# A nanobody against a bacterial AMP-binding protein

The starting nanobody sits against the edge of a β-strand in its target, a bacterial AMP-binding protein. All structures and changes in binding described here come from computer prediction, with no laboratory measurement.

Target: TEVDYPKEKTIVDLFLEQVSKTPEAIAVVFEGEELSYKELDNRSNQLGHYLQDQGVEPDDLVGICLDRSLEMLIGILGILKSGGAYVPIDPEYPKDRIDYMLDDAGIRLVLSIETSVDVIANREDLS

Starting nanobody: QVQLQESGGGLVQAGGSLRLSCAASGTIISTISMGWYRQAPGKQREWVAGINTKGSTRYADFVKGRFTISRDNAKNTVFLQMNSLKPEDTAVYYCNRRVIDISGGLGPWGKGTQVTVSS

Predicted starting complex, target first:
Amino acid sequence: TEVDYPKEKTIVDLFLEQVSKTPEAIAVVFEGEELSYKELDNRSNQLGHYLQDQGVEPDDLVGICLDRSLEMLIGILGILKSGGAYVPIDPEYPKDRIDYMLDDAGIRLVLSIETSVDVIANREDLS
Amino acid sequence: QVQLQESGGGLVQAGGSLRLSCAASGTIISTISMGWYRQAPGKQREWVAGINTKGSTRYADFVKGRFTISRDNAKNTVFLQMNSLKPEDTAVYYCNRRVIDISGGLGPWGKGTQVTVSS
Repeated sequence: TEVDYPKEKTIVDLFLEQVSKTPEAIAVVFEGEELSYKELDNRSNQLGHYLQDQGVEPDDLVGICLDRSLEMLIGILGILKSGGAYVPIDPEYPKDRIDYMLDDAGIRLVLSIETSVDVIANREDLS
Repeated sequence: QVQLQESGGGLVQAGGSLRLSCAASGTIISTISMGWYRQAPGKQREWVAGINTKGSTRYADFVKGRFTISRDNAKNTVFLQMNSLKPEDTAVYYCNRRVIDISGGLGPWGKGTQVTVSS
């Protein structure tokens, strides 16, 4: 068939090109912490493979509930490298809004940090 | 203080069935995806099955067709119906929320429940 499917570069493709060109250059700086392109690539590859081992398949939705951070960028790239699509969840949103987003989107799993897990799980009174 | 208590394991002949249960406390499972995992002796823990908040399920390739994950949100409990068991299914089985600490793995873990399948 004549499907016009140009081999356009994804965000991941562009990132990998930059990793190849300048692996030791600083890719991101946040609050005094730095990651080179190589370090960011390594961490996001590890996360991407881990997500696939957790059953993430192409176009699956993976929630990401993190503040702006180096971890957020690693998370976004890891999800994209797994073949999944990320769904941003602001941990500062009201609880019922977060619950609605999780339920409505059909999310397979959520990336978070230890201190934000209670926002997602949200019931200390069940302990 | 999330606590997960797995039960329902035991010794069973090949071809047999078991139903595992996972009671959760300190967390509400109705708003989050849940999963089952297993760890055989000398191996790393591996994902077995998952169920999202809409009830959509996914299974690892090696167990598809034989196991069924389900949940009872009113009881805050997740189940794994295991049919046509094989000796290769011998492992300690664990449940967990599908929330990944990006700097670590899933956690906390329960003690798990031992499943032993004899030939």

Residues are numbered sequentially along each chain, without antibody-specific conventions. CDR3 runs alongside the target's strand, where binder R98, I100 and I102 form backbone hydrogen bonds with target V110 and S112. CDR1 and CDR2 meet the target loop around G106 to R108, while framework W47 rests on target Q54 and G55. Every substitution is in the binder and is made on the baseline, the best design so far.

## CDR2 and the charged patch

The first design combines N52→L, R58→L and V99→A. N52 hydrogen-bonds to the backbone of target G106, R58 forms salt bridges with target E57 and D60 while lying near target R108, and V99 packs against target V117. Predicted affinity decreases sharply, and no reliable pose emerges. Leucine can supply neither polar interaction and alanine offers less surface, so any of the three could contribute.

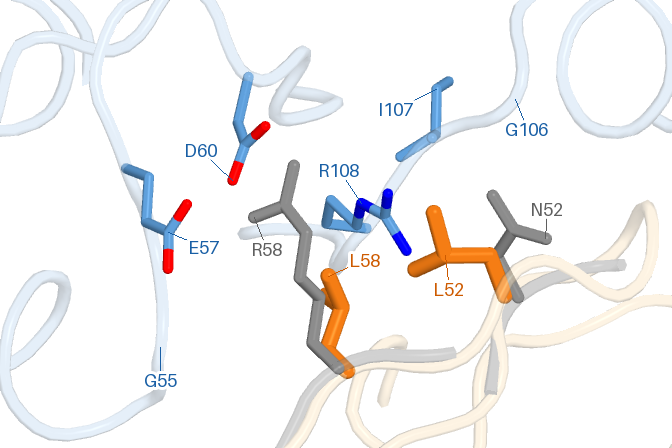
R58→L and N52→L, overlaid on the baseline pose near target E57, D60 and G106, with old side chains gray, new ones orange and target residues blue. Here and below, any dashes link polar atoms that lie close in one sampled model; the text goes by what most predictions agree on, which may be fewer bonds.

R58→F replaces the same salt-bridging arginine, together with T27→A and G105→R at residues that only graze target A121, R123 and L126, and target Y50, respectively. This is a much poorer predicted binder, with an uncertain placement. The lost salt bridges are one possible cause, and crowding by the new arginine another.

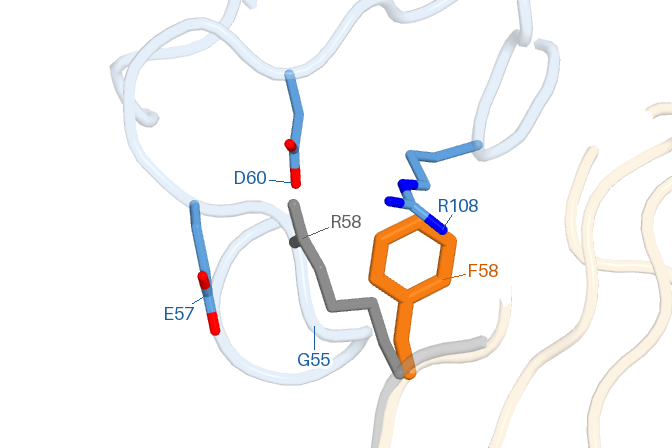
R58→F, overlaid on the baseline pose near target E57, D60 and R108.

## CDR3 along the target strand

R98→Q, I102→L and G105→P all fall in CDR3. R98 hydrogen-bonds to the backbone of target Q54, I102 packs on target L47, E71 and I113, and G105 brushes target Y50. Predicted affinity increases, and this design becomes the baseline.

Q98 gives up the Q54 bond but retains its backbone pairing with target V110. L102 trades target I113 and a backbone bond to target S112 for packing on target L111, while binder L106 takes up I113. Proline may stiffen the loop, although the three contributions cannot be separated.

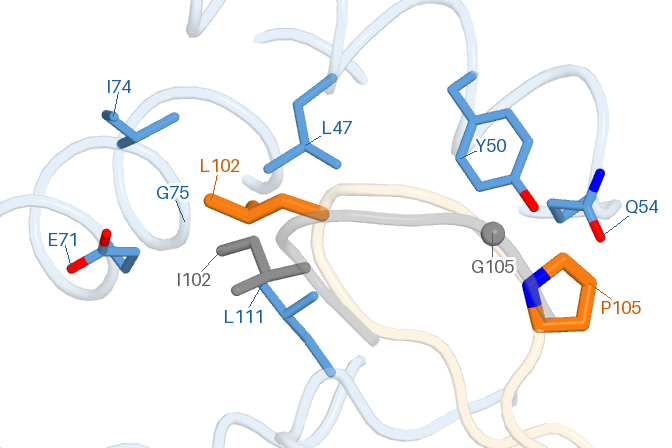
I102→L and G105→P near target L47, Y50, E71 and L111.

In S33→R, V99→I and D101→T, the serine hydrogen-bonds to the backbone of target I107 and R108, the valine packs on target V110 and V117, and the aspartate skims target L111 to I113. The combination is computed to be strongly unfavorable, leaving no dependable pose. Arginine may be too large for a site so near the target's backbone.

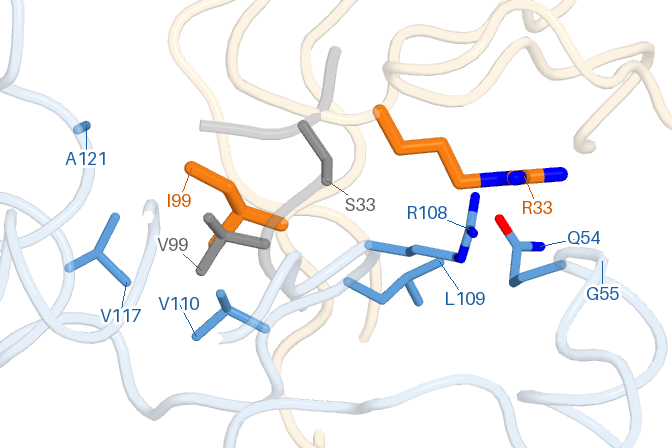
V99→I and S33→R near target R108, V110 and V117.

## The CDR2 flank and the interface rim

R58→L by itself replaces the residue that pairs with target E57 and D60. Predicted affinity decreases steeply. Leucine packs on target G55 and R108 but makes no salt bridges, which suggests that nonpolar contact cannot stand in for positive charge here.

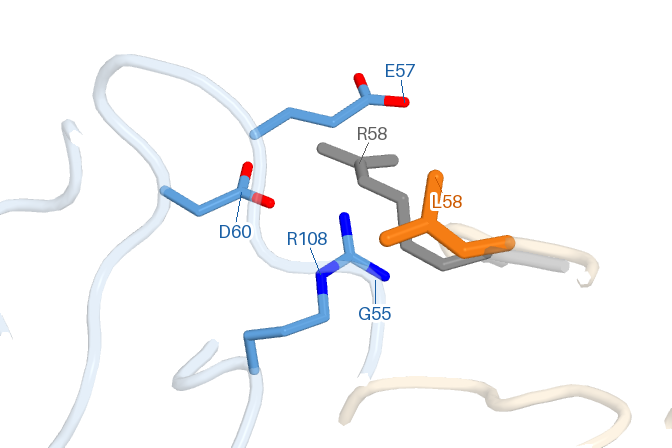
R58→L near target G55, E57, D60 and R108.

G26→D, I28→Q and G104→Y alter the rim. G26 lightly touches target N122 and R123, I28 packs on target R123 and L126, and G104 grazes target Y50. The result is a far poorer predicted binder that cannot be placed with confidence. Such modest contacts explain little, but the glycines may permit turns that other residues resist.

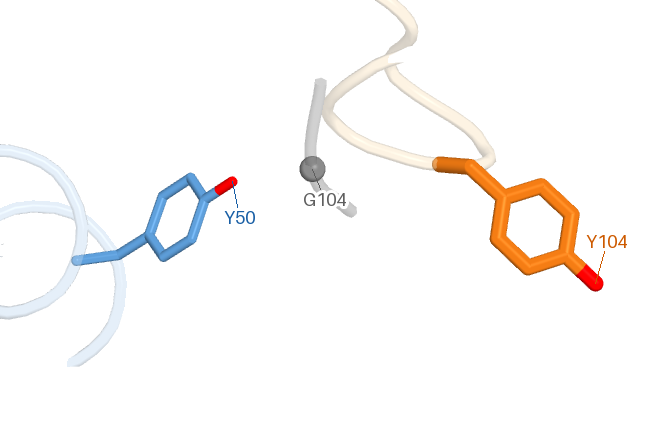
G104→Y, overlaid on the baseline pose near target Y50.

S33→L replaces the serine bonded to the target's loop backbone, alongside K54→V, where lysine packs on target G106, and G104→M beside target Y50. The set is computed to be highly unfavorable. The nanobody adopts a different pose in which all three new residues make only glancing contact, perhaps because the serine's hydrogen bonds help set its orientation.

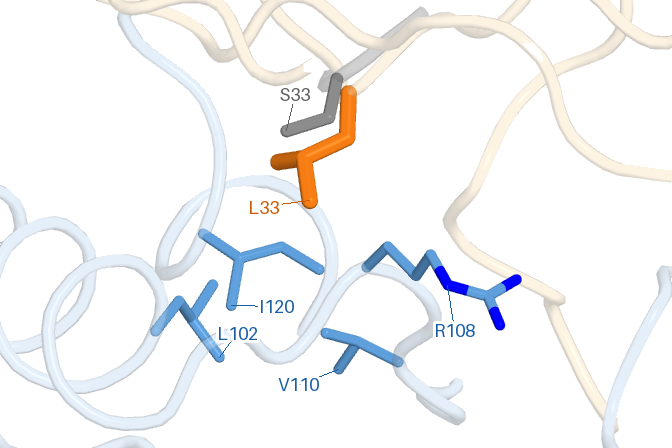
S33→L near target L102, R108 and V110, with the earlier binder overlaid on the new pose.

The next design carries R58→M, I100→L and D101→G. R58 holds the acidic pair, I100 packs on target Y50, L109 and L111, and D101 has only faint contacts. Predicted affinity decreases greatly, and the pose is unresolved. Losing the charge at 58 may suffice, though leucine and glycine also favor strand geometry less than isoleucine does.

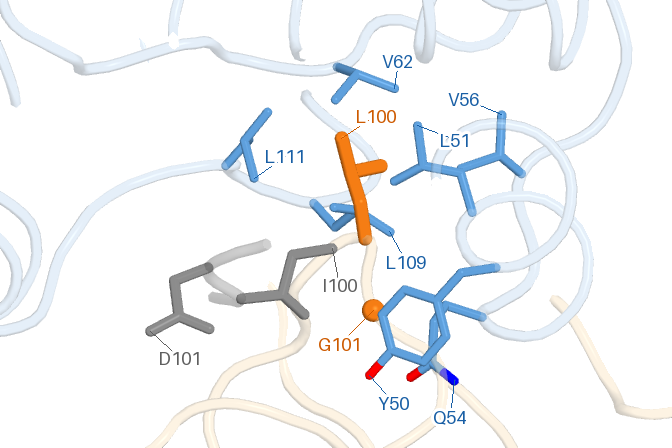
I100→L and D101→G, overlaid on the baseline pose near target Y50, L109 and L111.

R58→K exchanges the arginine that lies between target E57, D60 and R108 for another basic residue. This is a better predicted binder and is carried forward as the baseline.

Lysine keeps both salt bridges without sitting close to the positive R108. Binder S33 and W47 now pack on that arginine, and binder T53 hydrogen-bonds to target D103, although binder S56 loses its bonds to R108. The likely benefit is preserved attraction with less repulsion.

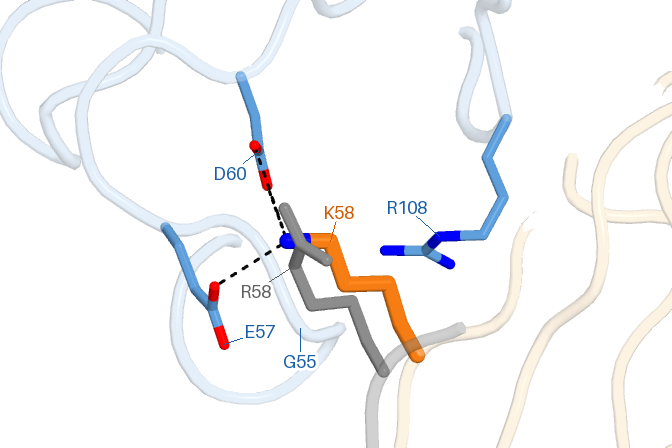
R58→K near target E57, D60 and R108.

## The CDR3 core and turn

T27→N, V99→I and I100→R replace a threonine grazing target N122, the valine on target V117 and the isoleucine among target Y50, L109 and L111. Predicted affinity decreases markedly, with no trustworthy pose. Pushing a charge into that hydrophobic patch is a plausible cause.

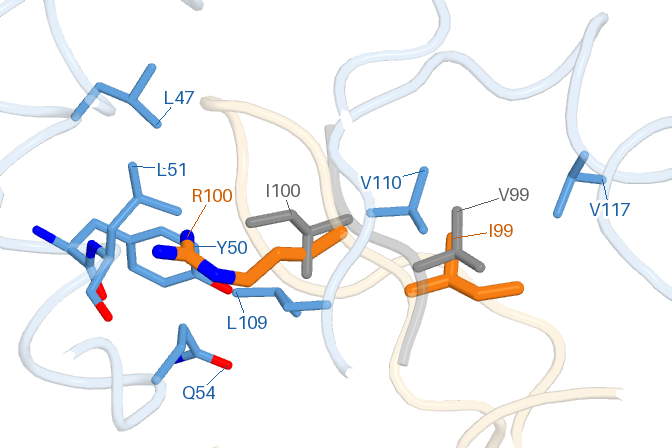
I100→R and V99→I, overlaid on the baseline pose near target Y50, L109 and V117.

L106→F enlarges a side chain that packs on target I113, E114 and V117. The substitution is computed to be unfavorable. Phenylalanine reaches target S112 and keeps I113 and E114, but loses V117, so its flat ring probably fits this surface less well than leucine.

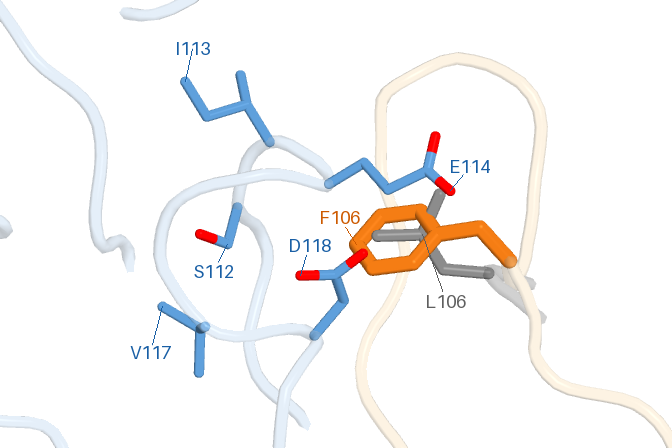
L106→F near target S112, I113, E114 and V117.

Q98→Y, V99→L and I100→L change three consecutive strand residues. Q98 hydrogen-bonds to target R108 and packs on target L109, V99 meets target V117, and I100 fills the hydrophobic patch. The design is a much poorer predicted binder and finds no convincing pose. All three replacements can pack on nonpolar surfaces, so shape may matter here as much as hydrophobicity.

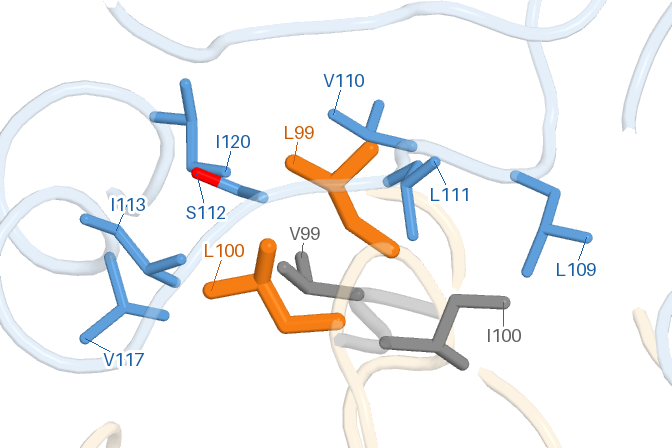
I100→L and V99→L, overlaid on the baseline pose near target L109, L111 and V117.

P105→Q replaces a proline that only brushes target Y50. Predicted affinity decreases substantially. Glutamine makes no lasting contact, binder L102 loses its packing on target I74, and binder K58 comes close to target R108. So large an effect from so light a contact suggests that proline works by shaping the loop.

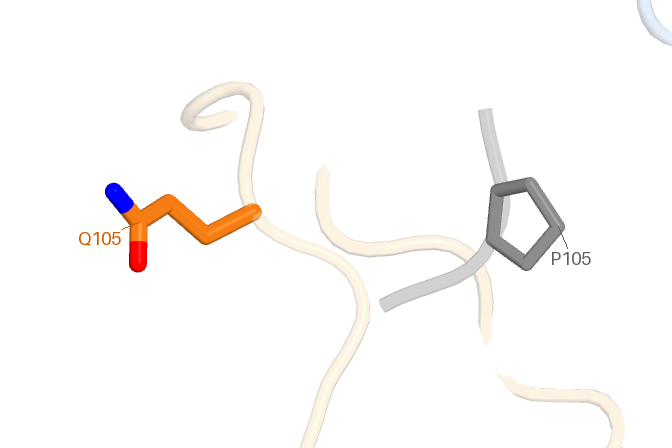
P105→Q, with the earlier binder overlaid on the new pose and no target residue close enough to draw.

## CDR1 and neighboring loop positions

T27→S, T31→L and S33→G remodel CDR1. The threonines lightly touch target N122 and D99, respectively, while S33 bonds to the backbone of target I107 and R108. Predicted affinity is essentially unchanged, and the baseline stays. S27 hydrogen-bonds to the backbone of target A121 and L31 packs on target D99, D103 and R123, but G33 forfeits the serine's bonds. Gains may offset losses, and the serine appears dispensable in this setting.

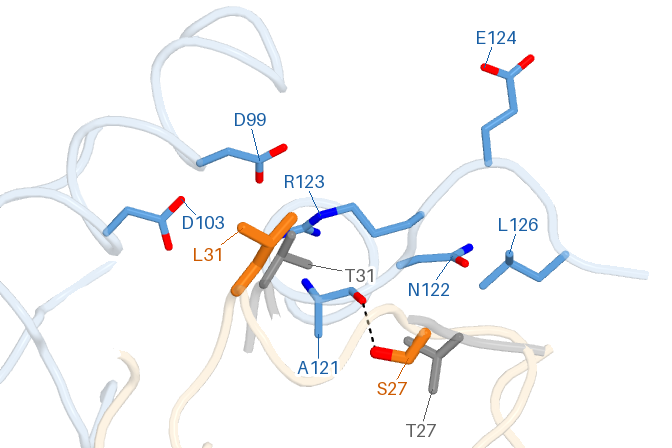
T27→S and T31→L near target D99, D103, A121 and R123.

I51→N, R97→L and P105→K affect an isoleucine grazing target R108, an arginine packed on target A121 and the proline beside target Y50. Together they are computed to be very unfavorable. N51 and L97 keep their predecessors' contacts, K105 has no stable partner, and binder V99 and L102 lose target V117 and I74. Removing proline may again disturb CDR3.

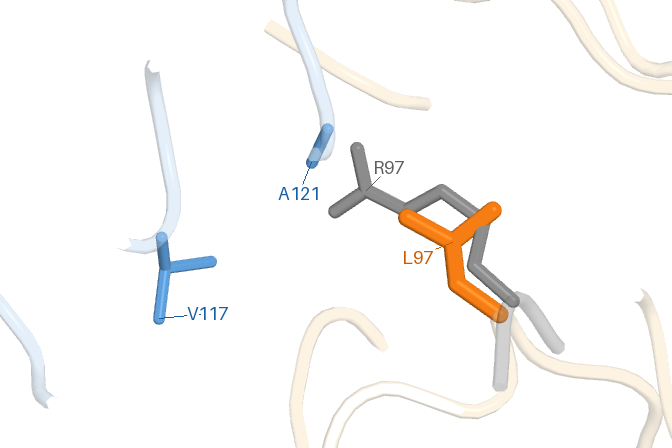
R97→L near target V117 and A121.

With T31→N, T53→D and P105→T, the residues replaced are a threonine skimming target D99, another hydrogen-bonded to target D103, and the loop proline. Predicted affinity decreases sharply, and the placement is unreliable. Aspartate could repel D103, though losing proline might be enough.

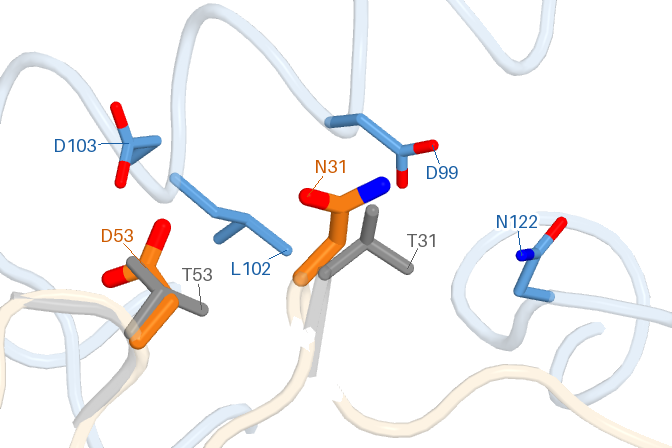
T31→N and T53→D, overlaid on the baseline pose near target D99 and D103.

I28→T changes a residue with no persistent target contact in this baseline. Predicted affinity holds about level, and the substitution is not retained. Threonine likewise stays clear of the target, which probably explains the tolerance, though binder T31 now packs on target D99.

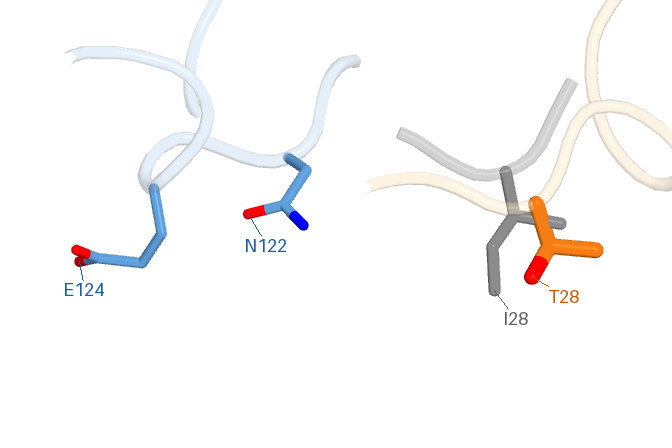
I28→T near target N122 and E124.

## What the target asks of a binder

The best design carries R58→K, R98→Q, I102→L and G105→P. It is a far better predicted binder than the starting nanobody, with a confidently modelled interface.

Final nanobody: QVQLQESGGGLVQAGGSLRLSCAASGTIISTISMGWYRQAPGKQREWVAGINTKGSTKYADFVKGRFTISRDNAKNTVFLQMNSLKPEDTAVYYCNRQVIDLSGPLGPWGKGTQVTVSS

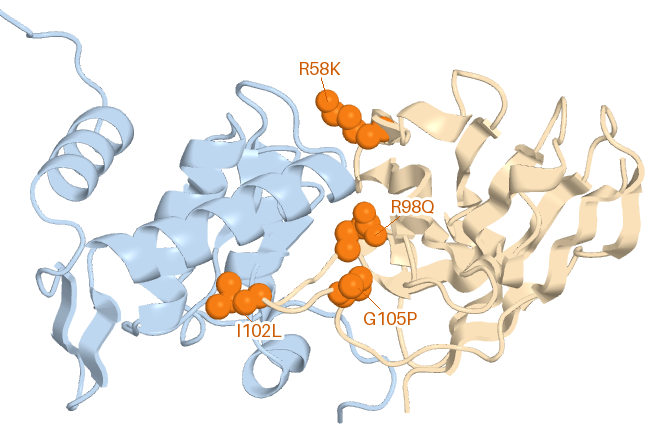
The final complex, with the target pale blue, the binder pale orange and side chains that differ from the start as orange spheres.

The predictions favor a CDR3 whose Q98 and I100 pair with the backbone of target V110 and S112. Aliphatic side chains cover the surrounding surface: V99 on target V117, I100 on target Y50, L109 and L111, L102 on target L47 and I74, and L106 on target I113 and V117. Every design altering 99 or 100 is a much poorer predicted binder, though neither position is changed alone.

The clearest preferences are proline at 105, apparently for loop shape, leucine over phenylalanine at 106, and a positive charge at 58. There lysine suits target E57 and D60 while avoiding target R108. Small residues at 33 and polar ones at 52 and 53 fit the neighboring target surface, on less direct evidence, while parts of CDR1 tolerate change.

The predictions argue against a nonpolar residue at 58 and against losing the proline. More tentatively, they disfavor bulk at 33 or 104, an acid at 53 and a charge at 100.